Designing a minibinder against a Paenibacillus thioredoxin family protein

An arginine stands at one edge of the binding site on this thioredoxin family protein from Paenibacillus, offering both a charged tip and a long stem to pack against. Beside it, helices present a hydrophobic patch bordered by polar side chains. Everything said here about structures and binding outcomes comes from computational prediction, and none of it was measured.

Target sequence: MLTIRELDEQELLQKLENPGTPLAILAVSPFCGTCQVALRMLDIAGHLLPEEVELIRADVNRMPAFVQSLRISSVPALLAVRQDRSVAEPVLYAVQSVEHILDYIRRGTAT

Starting binder, 76 residues: SEIERVLDEFVGEENREHREEIRQILEQLVNLYRAMPEVTEEQVFRIFLAYLEGLGVEVDPERLRRAIRRALRAGN

Predicted complex (target, then binder):
């Protein structure tokens, strides 16, 4: 079963500065009910994604640089990052279904 | 509904606290199956089984597989 990893800001920024596995990053807040639904949908989607796609949850209250650099305006917010760390898709705020998450991540992590 | 039949069969009184969460997971999987042609019945079964096991809900996998298949085929 895939596990969504929680990283601190320095760990996340380091991952973003260096090529590596494709990433799906869900920006959340611990007191956000819609974030909990989004995390469940991401976990379901993870079962259908290639194993190399790394799933990350990011607490926006602890990540001011990440929030600022991506201009994150609300949570939940989903970002897909490619192996070379390019970001081809805008941040997804309408995290409405597992299908939408899958489509977004597949497009956003494709090479 | 076939979703309620699955819940009635596999989520007993000892797991009633999880019933609404399990319903939501199954609804999401059924919706996913119907929205995406590449999602298979076996994938839905395997994912749902993993969630039940993670919640400590014990099920007979073969009975569950048949019930999931029935639930997925009942919708048009």
């Amino acid at each position: 079963m895939l596990t969504i990893r929680e990283l601190d800001e320095q760990e996340l920024l380091q991952k973003l500065e260096n090529p590596g596995t494709p990433l799906a990053i869900l920006a959340v807040s611990p007191f956000c009910g819609t974030c909990q639904v989004a995390l469940r949908m991401l976990d379901i989607a993870g079962h259908l994604l290639p194993e190399e796609v790394e799933l990350i949850r990011a607490d926006v209250n602890r990540m001011p640089a990440f929030v600022q650099s991506l201009r994150i305006s609300s949570v939940p917010a989903l970002l897909a990052v490619r192996q070379d760390r390019s970001v081809a898709e805008p941040v997804l705020y309408a995290v409405q279904s597992v299908e939408h998450i899958l489509d977004y991540i597949r497009r956003g992590t494709a090479t | 509904s076939e979703i309620e039949r699955v819940l009635d069969e596999f989520v007993g009184e000892e797991n009633r606290e999880h019933r609404e969460e399990i319903r939501q997971i199954l609804e999401q999987l059924v919706n996913l199956y119907r929205a995406m042609p590449e999602v298979t019945e076996e994938q839905v079964f395997r994912i749902f089984l993993a969630y039940l096991e993670g919640l400590g809900v014990e099920v007979d996998p073969e009975r569950l597989r048949r019930a999931i298949r029935r639930a997925l085929r009942a919708g048009n």

That arginine, R40, met Q24 and I25 of binder helix 2. Further along the helix, Q28, L32 and A35 lay across target M41, I44, V98 and E99. The following loop reached target L102 and R106, while helix 3 covered target D43, I44, H47 and L48.

The first trial made Q43->Y, and predicted binding suffered badly. The glutamine, on binder helix 3, had rested against target L48. With tyrosine the binder could not be placed reliably, so there were no new contacts to interpret. The rigid ring may have been too bulky for this spot.

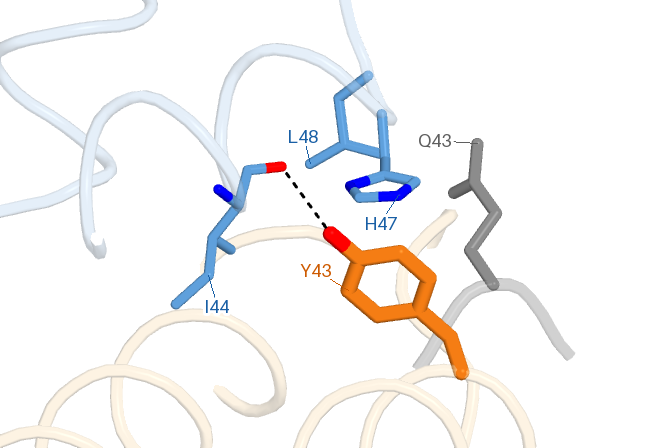
Q43->Y near target I44, H47 and L48, with the old side chain in gray, the new one in orange and target residues in blue. Here and below, any dashes link polar atoms that lie close in one sampled model; some don't hold up in repeat predictions, and the text doesn't count them.

With A50->K, the binder's modelled hold on the target tightened. The helix 3 alanine had only grazed target M1, whereas lysine lay against target H47. Its long aliphatic stem probably supplied packing that a methyl group could not reach. This design became the current lead.

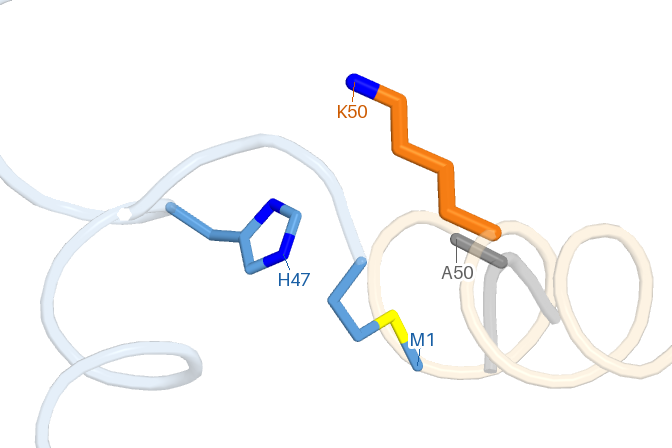
A50->K with target M1 and H47.

For the binder carrying E38->D, predicted association was on par with the current lead. Shortening this loop side chain reduced its salt bridge with target R106 to a glancing touch, while binder Q28 picked up target V98. Either the bridge contributed little or the new packing offset its loss. Glutamate stayed.

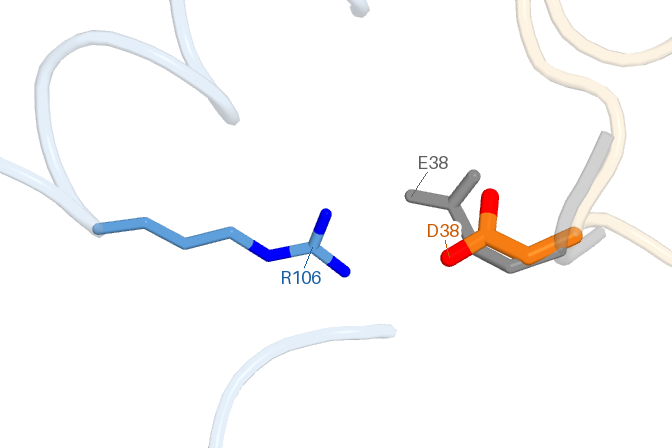
E38->D beside target R106.

As for P61->E, computed binding was essentially unaffected. Neither residue at this helix 4 position kept any contact with the target. Binder E21 settled against target R40, without evident benefit, and the edit was not carried forward.

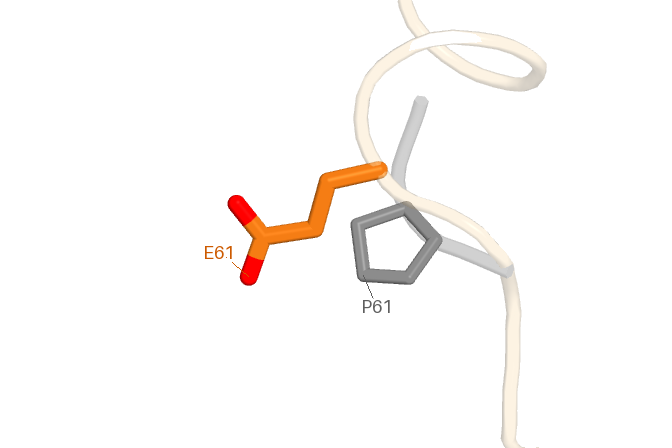
P61->E, with no target residue close enough to draw.

With L29->F, the predicted grip loosened sharply. The helix 2 leucine had only brushed target I44, yet phenylalanine left the complex without a trustworthy arrangement. So slight a contact hardly explains the loss; perhaps the larger ring disturbed the packing of the binder's own helices.

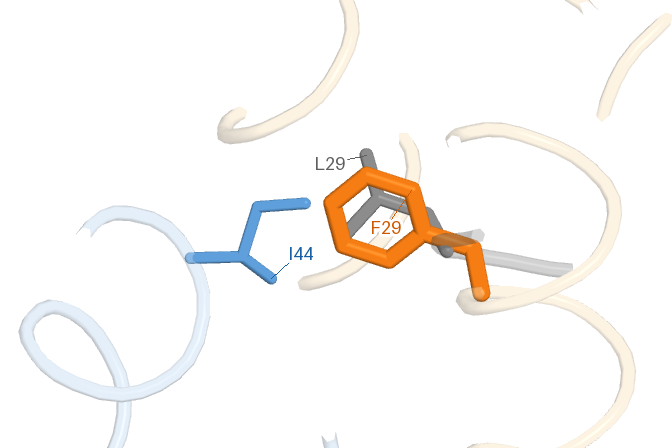
L29->F near target I44.

The binder carrying E21->S was predicted to associate less favorably than the current lead. Both side chains, on helix 2, merely skimmed target R40, so the contacts do not account for the difference. Glutamate may have offered the arginine an electrostatic attraction that neutral serine could not.

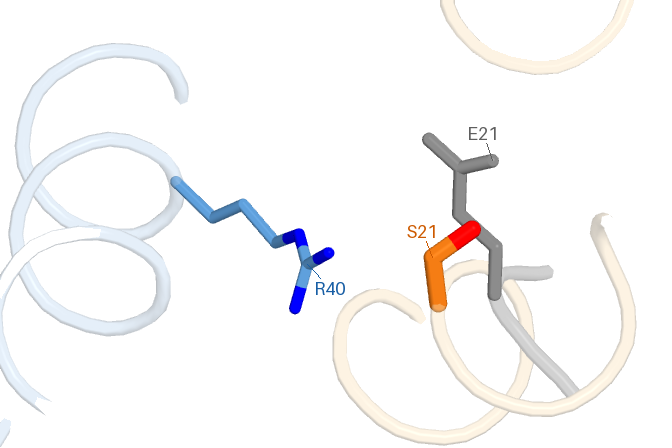
E21->S beside target R40.

When it came to M36->Y, modelled binding suffered. Tyrosine sat against target E99 and L102, as the loop methionine had, and binder Q28 and V39 gained contacts with target V98 and L48, respectively. The added contacts did not make a better design, possibly because flexible methionine fitted this surface more comfortably than a flat ring.

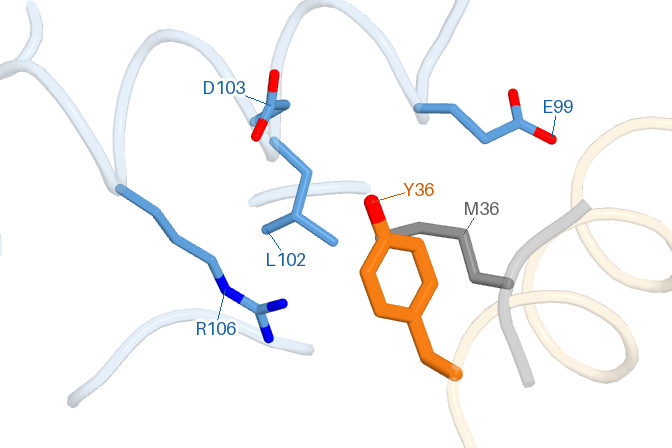
M36->Y among target E99, L102, D103 and R106.

With Y51->T, the computed hold weakened. The helix 3 tyrosine had hydrogen-bonded to target D43 and to the backbone of I44, while also packing against I44. Threonine kept none of this, and binder L32 lost touch with target L48. Threonine has a hydroxyl too, but presumably on too short a side chain to span the gap.

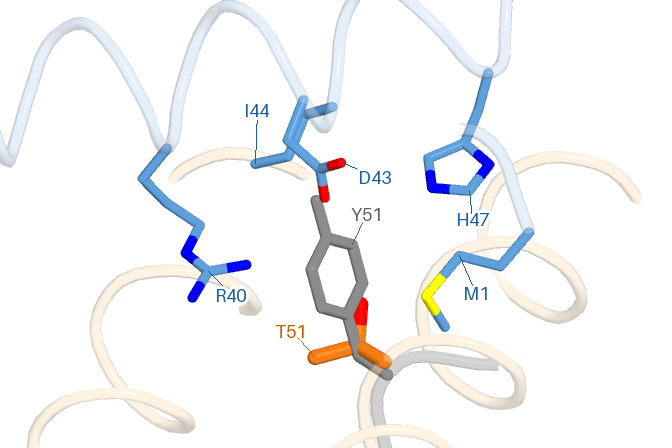
Y51->T with target M1, R40, D43, I44 and H47.

For L32->E, predicted association was strongly disfavored relative to the current lead. This helix 2 leucine had nestled against target L48, V98 and E99, and the glutamate variant had no dependable docking position. The likely trouble was a charge placed against two hydrophobic side chains and next to another acid.

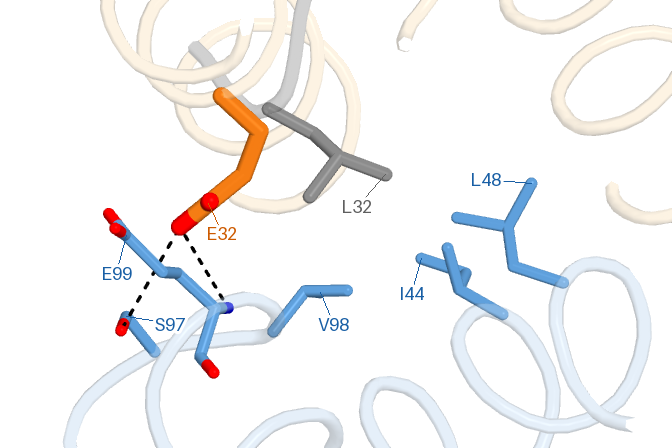
L32->E among target I44, L48, S97, V98 and E99.

In the case of A35->Y, expected binding declined. Alanine, at the end of helix 2, had sat snugly against target E99, which the tyrosine scarcely touched. A larger side chain thus made less contact, suggesting that this close approach suited a small residue.

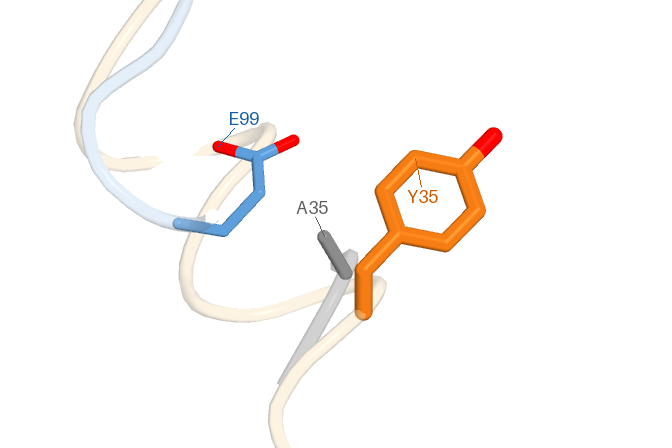
A35->Y beside target E99.

With Q28->L, the predicted hold grew firmer. Glutamine had lain against target M41 and I44; leucine kept both and added R40 and V98. Elsewhere, binder E21 gained packing against target R40, and binder L32 lost target L48. A nonpolar side chain on helix 2 probably matched this greasy patch better than an amide, which is costly to strip of water. The edit joined A50->K in the current lead.

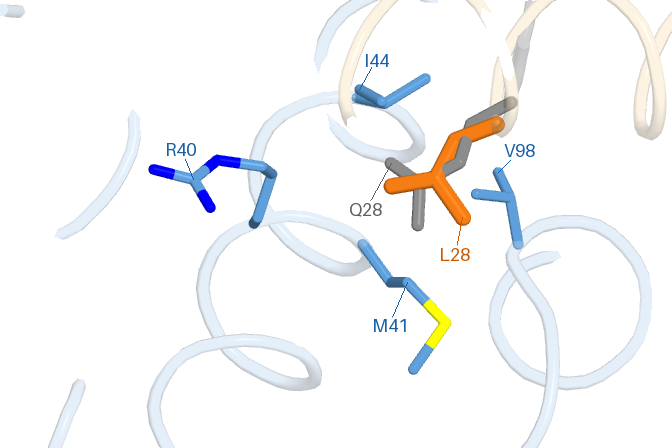
Q28->L among target R40, M41, I44 and V98.

For the binder bearing Q24->R, modelled association fell below that of the current lead. The helix 2 glutamine had both hydrogen-bonded to target R40 and packed against it, while arginine found no lasting partner. The edit replaced a hydrogen-bond acceptor with a positive charge, which R40 would be expected to repel.

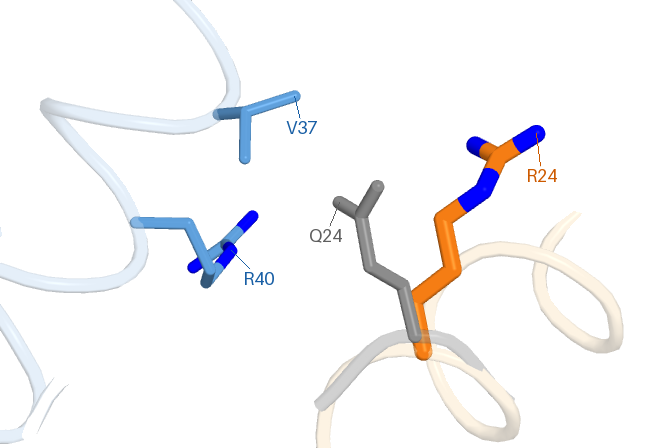
Q24->R near target V37 and R40.

Turning to N31->D, predicted binding was much the same. Although this position lay on helix 2 next to L32, neither the amide nor the acid engaged the target, which probably explains why the charge was tolerated. Asparagine was retained.

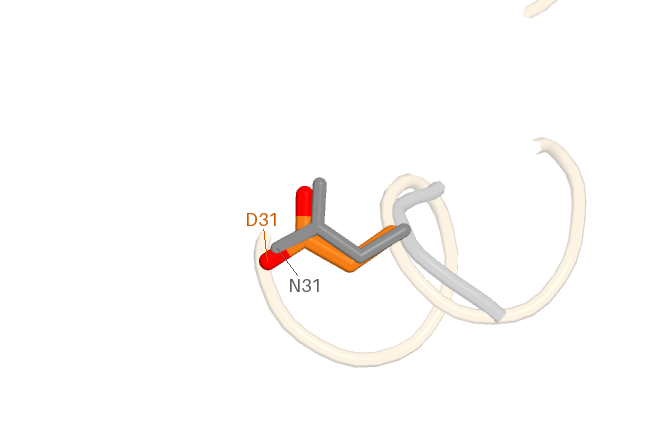
N31->D, with no target residue near enough to show.

With I47->Y, the modelled grip slackened. Isoleucine on helix 3 had covered target H47 and L48. Tyrosine instead hydrogen-bonded to target R40 and D43 and lay against D43, I44 and H47. Binder L32 regained target L48, but binder L28 lost R40. The new polar bonds apparently did not repay the rearranged hydrophobic packing.

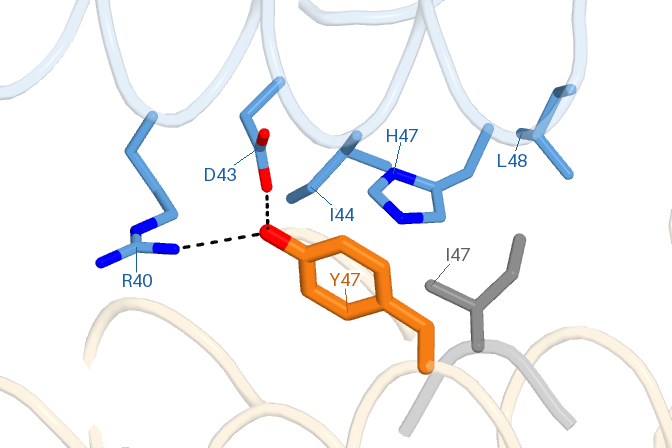
I47->Y with target R40, D43, I44, H47 and L48.

The binder with Q24->Y was computed to associate far less favorably than the current lead. Tyrosine still leaned on target R40 but made no hydrogen bond to it, and binder E21 lost its packing there. Both replacements for Q24 were larger and gave up that bond, so crowding around R40, poorer polar pairing or both may have been responsible.

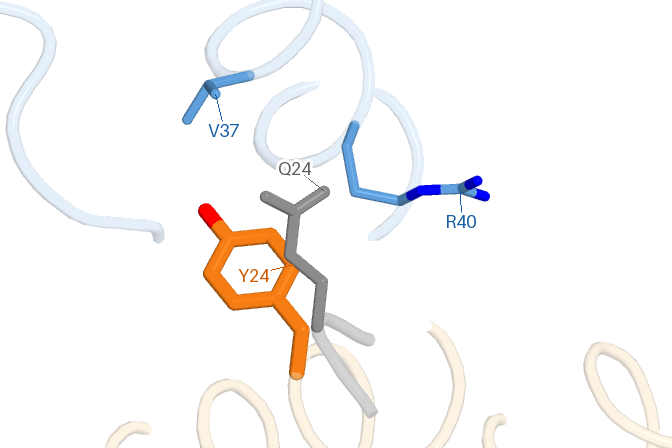
Q24->Y near target V37 and R40.

As to N15->H, expected binding did not appreciably change. This binder loop position made no persistent contact with the target as either asparagine or histidine, and the edit was left behind.

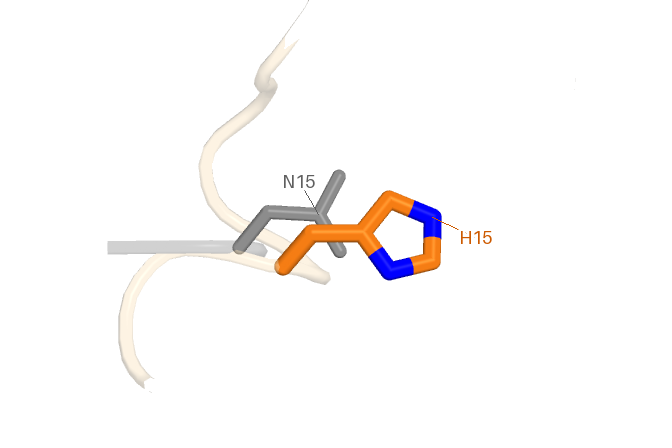
N15->H, with no target residue within drawing range.

With M36->H, the predicted hold loosened. Histidine stayed against target E99 and formed a hydrogen bond to D103, but gave up methionine's contact with L102. Both rings tried at this loop position had now fared worse, which points toward a preference for a pliable, nonpolar chain.

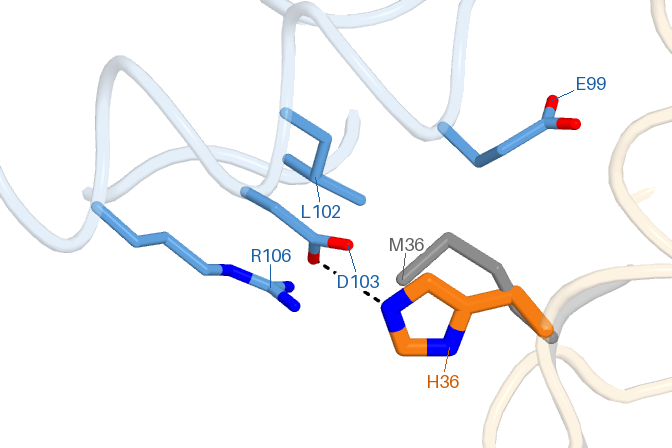
M36->H among target E99, L102, D103 and R106.

For the binder carrying E38->W, computed association was disfavored against the current lead. Tryptophan traded the salt bridge for packing against target L48, L102 and R106, and binder Q24 lost its hydrogen bond to target R40. Since aspartate had given up the same bridge at no clear cost, the indole's bulk or the removal of the negative charge seems the likelier cause.

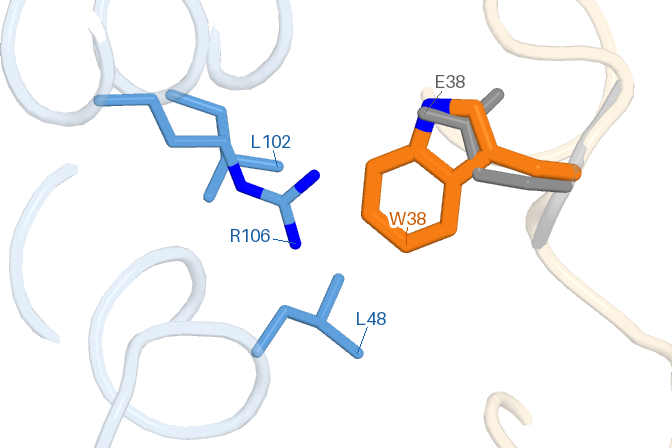
E38->W with target L48, L102 and R106.

On making L55->F, predicted binding improved. Neither side chain at this helix 3 position held a steady contact with the target, and binder Q24 even lost its hydrogen bond to target R40, so the contacts leave the gain unexplained. Phenylalanine may have adjusted packing within the binder. The edit was kept.

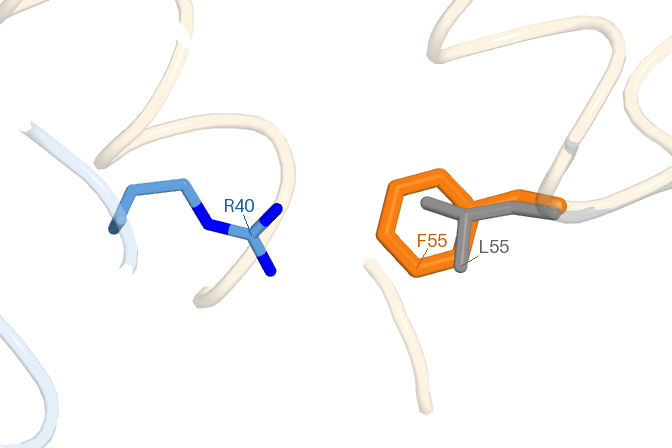
L55->F with target R40.

That made A50->K/Q28->L/L55->F the best design of the run, predicted to bind far better than the start and with a confidently modelled interface.

Final binder: SEIERVLDEFVGEENREHREEIRQILELLVNLYRAMPEVTEEQVFRIFLKYLEGFGVEVDPERLRRAIRRALRAGN

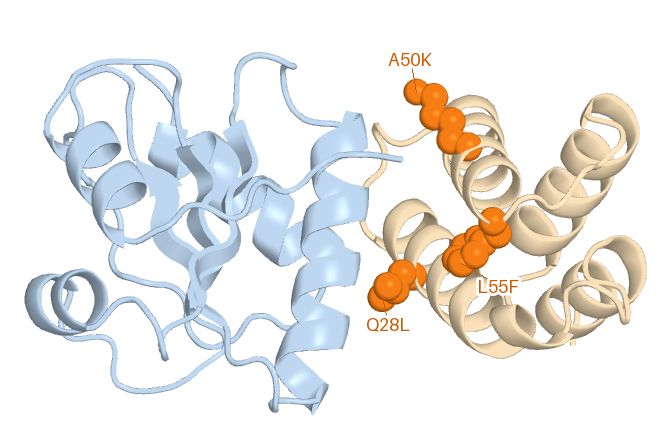
The final complex, with the target in pale blue, the binder in pale orange and side chains that differ from the start as orange spheres.

Taken together, the predictions favored aliphatic side chains over the target's hydrophobic patch: binder L28 on target M41 and I44, L32 on V98, I47 on H47 and L48, and a flexible M36 on E99 and L102. They also favored a small A35 against target E99 and a tyrosine at binder position 51, long enough to hydrogen-bond to target D43 and the I44 backbone. Binder K50 and F55 each helped, although neither was among the steady contacts of the final model.

At the rim, the predictions favored acidic partners for the target's arginines. Binder E21 ended in a salt bridge with R40, with I25 and L28 packed alongside, and either acid served at binder position 38 opposite R106. Glutamine was the best residue tried at position 24, even though its hydrogen bond proved dispensable. The things to avoid were an acid at binder position 32, a positive charge at 24, short replacements at 21 and 51, and the aromatic rings tried at 24, 29, 35, 36, 38, 43 and 47, which lowered predicted binding even when they added contacts.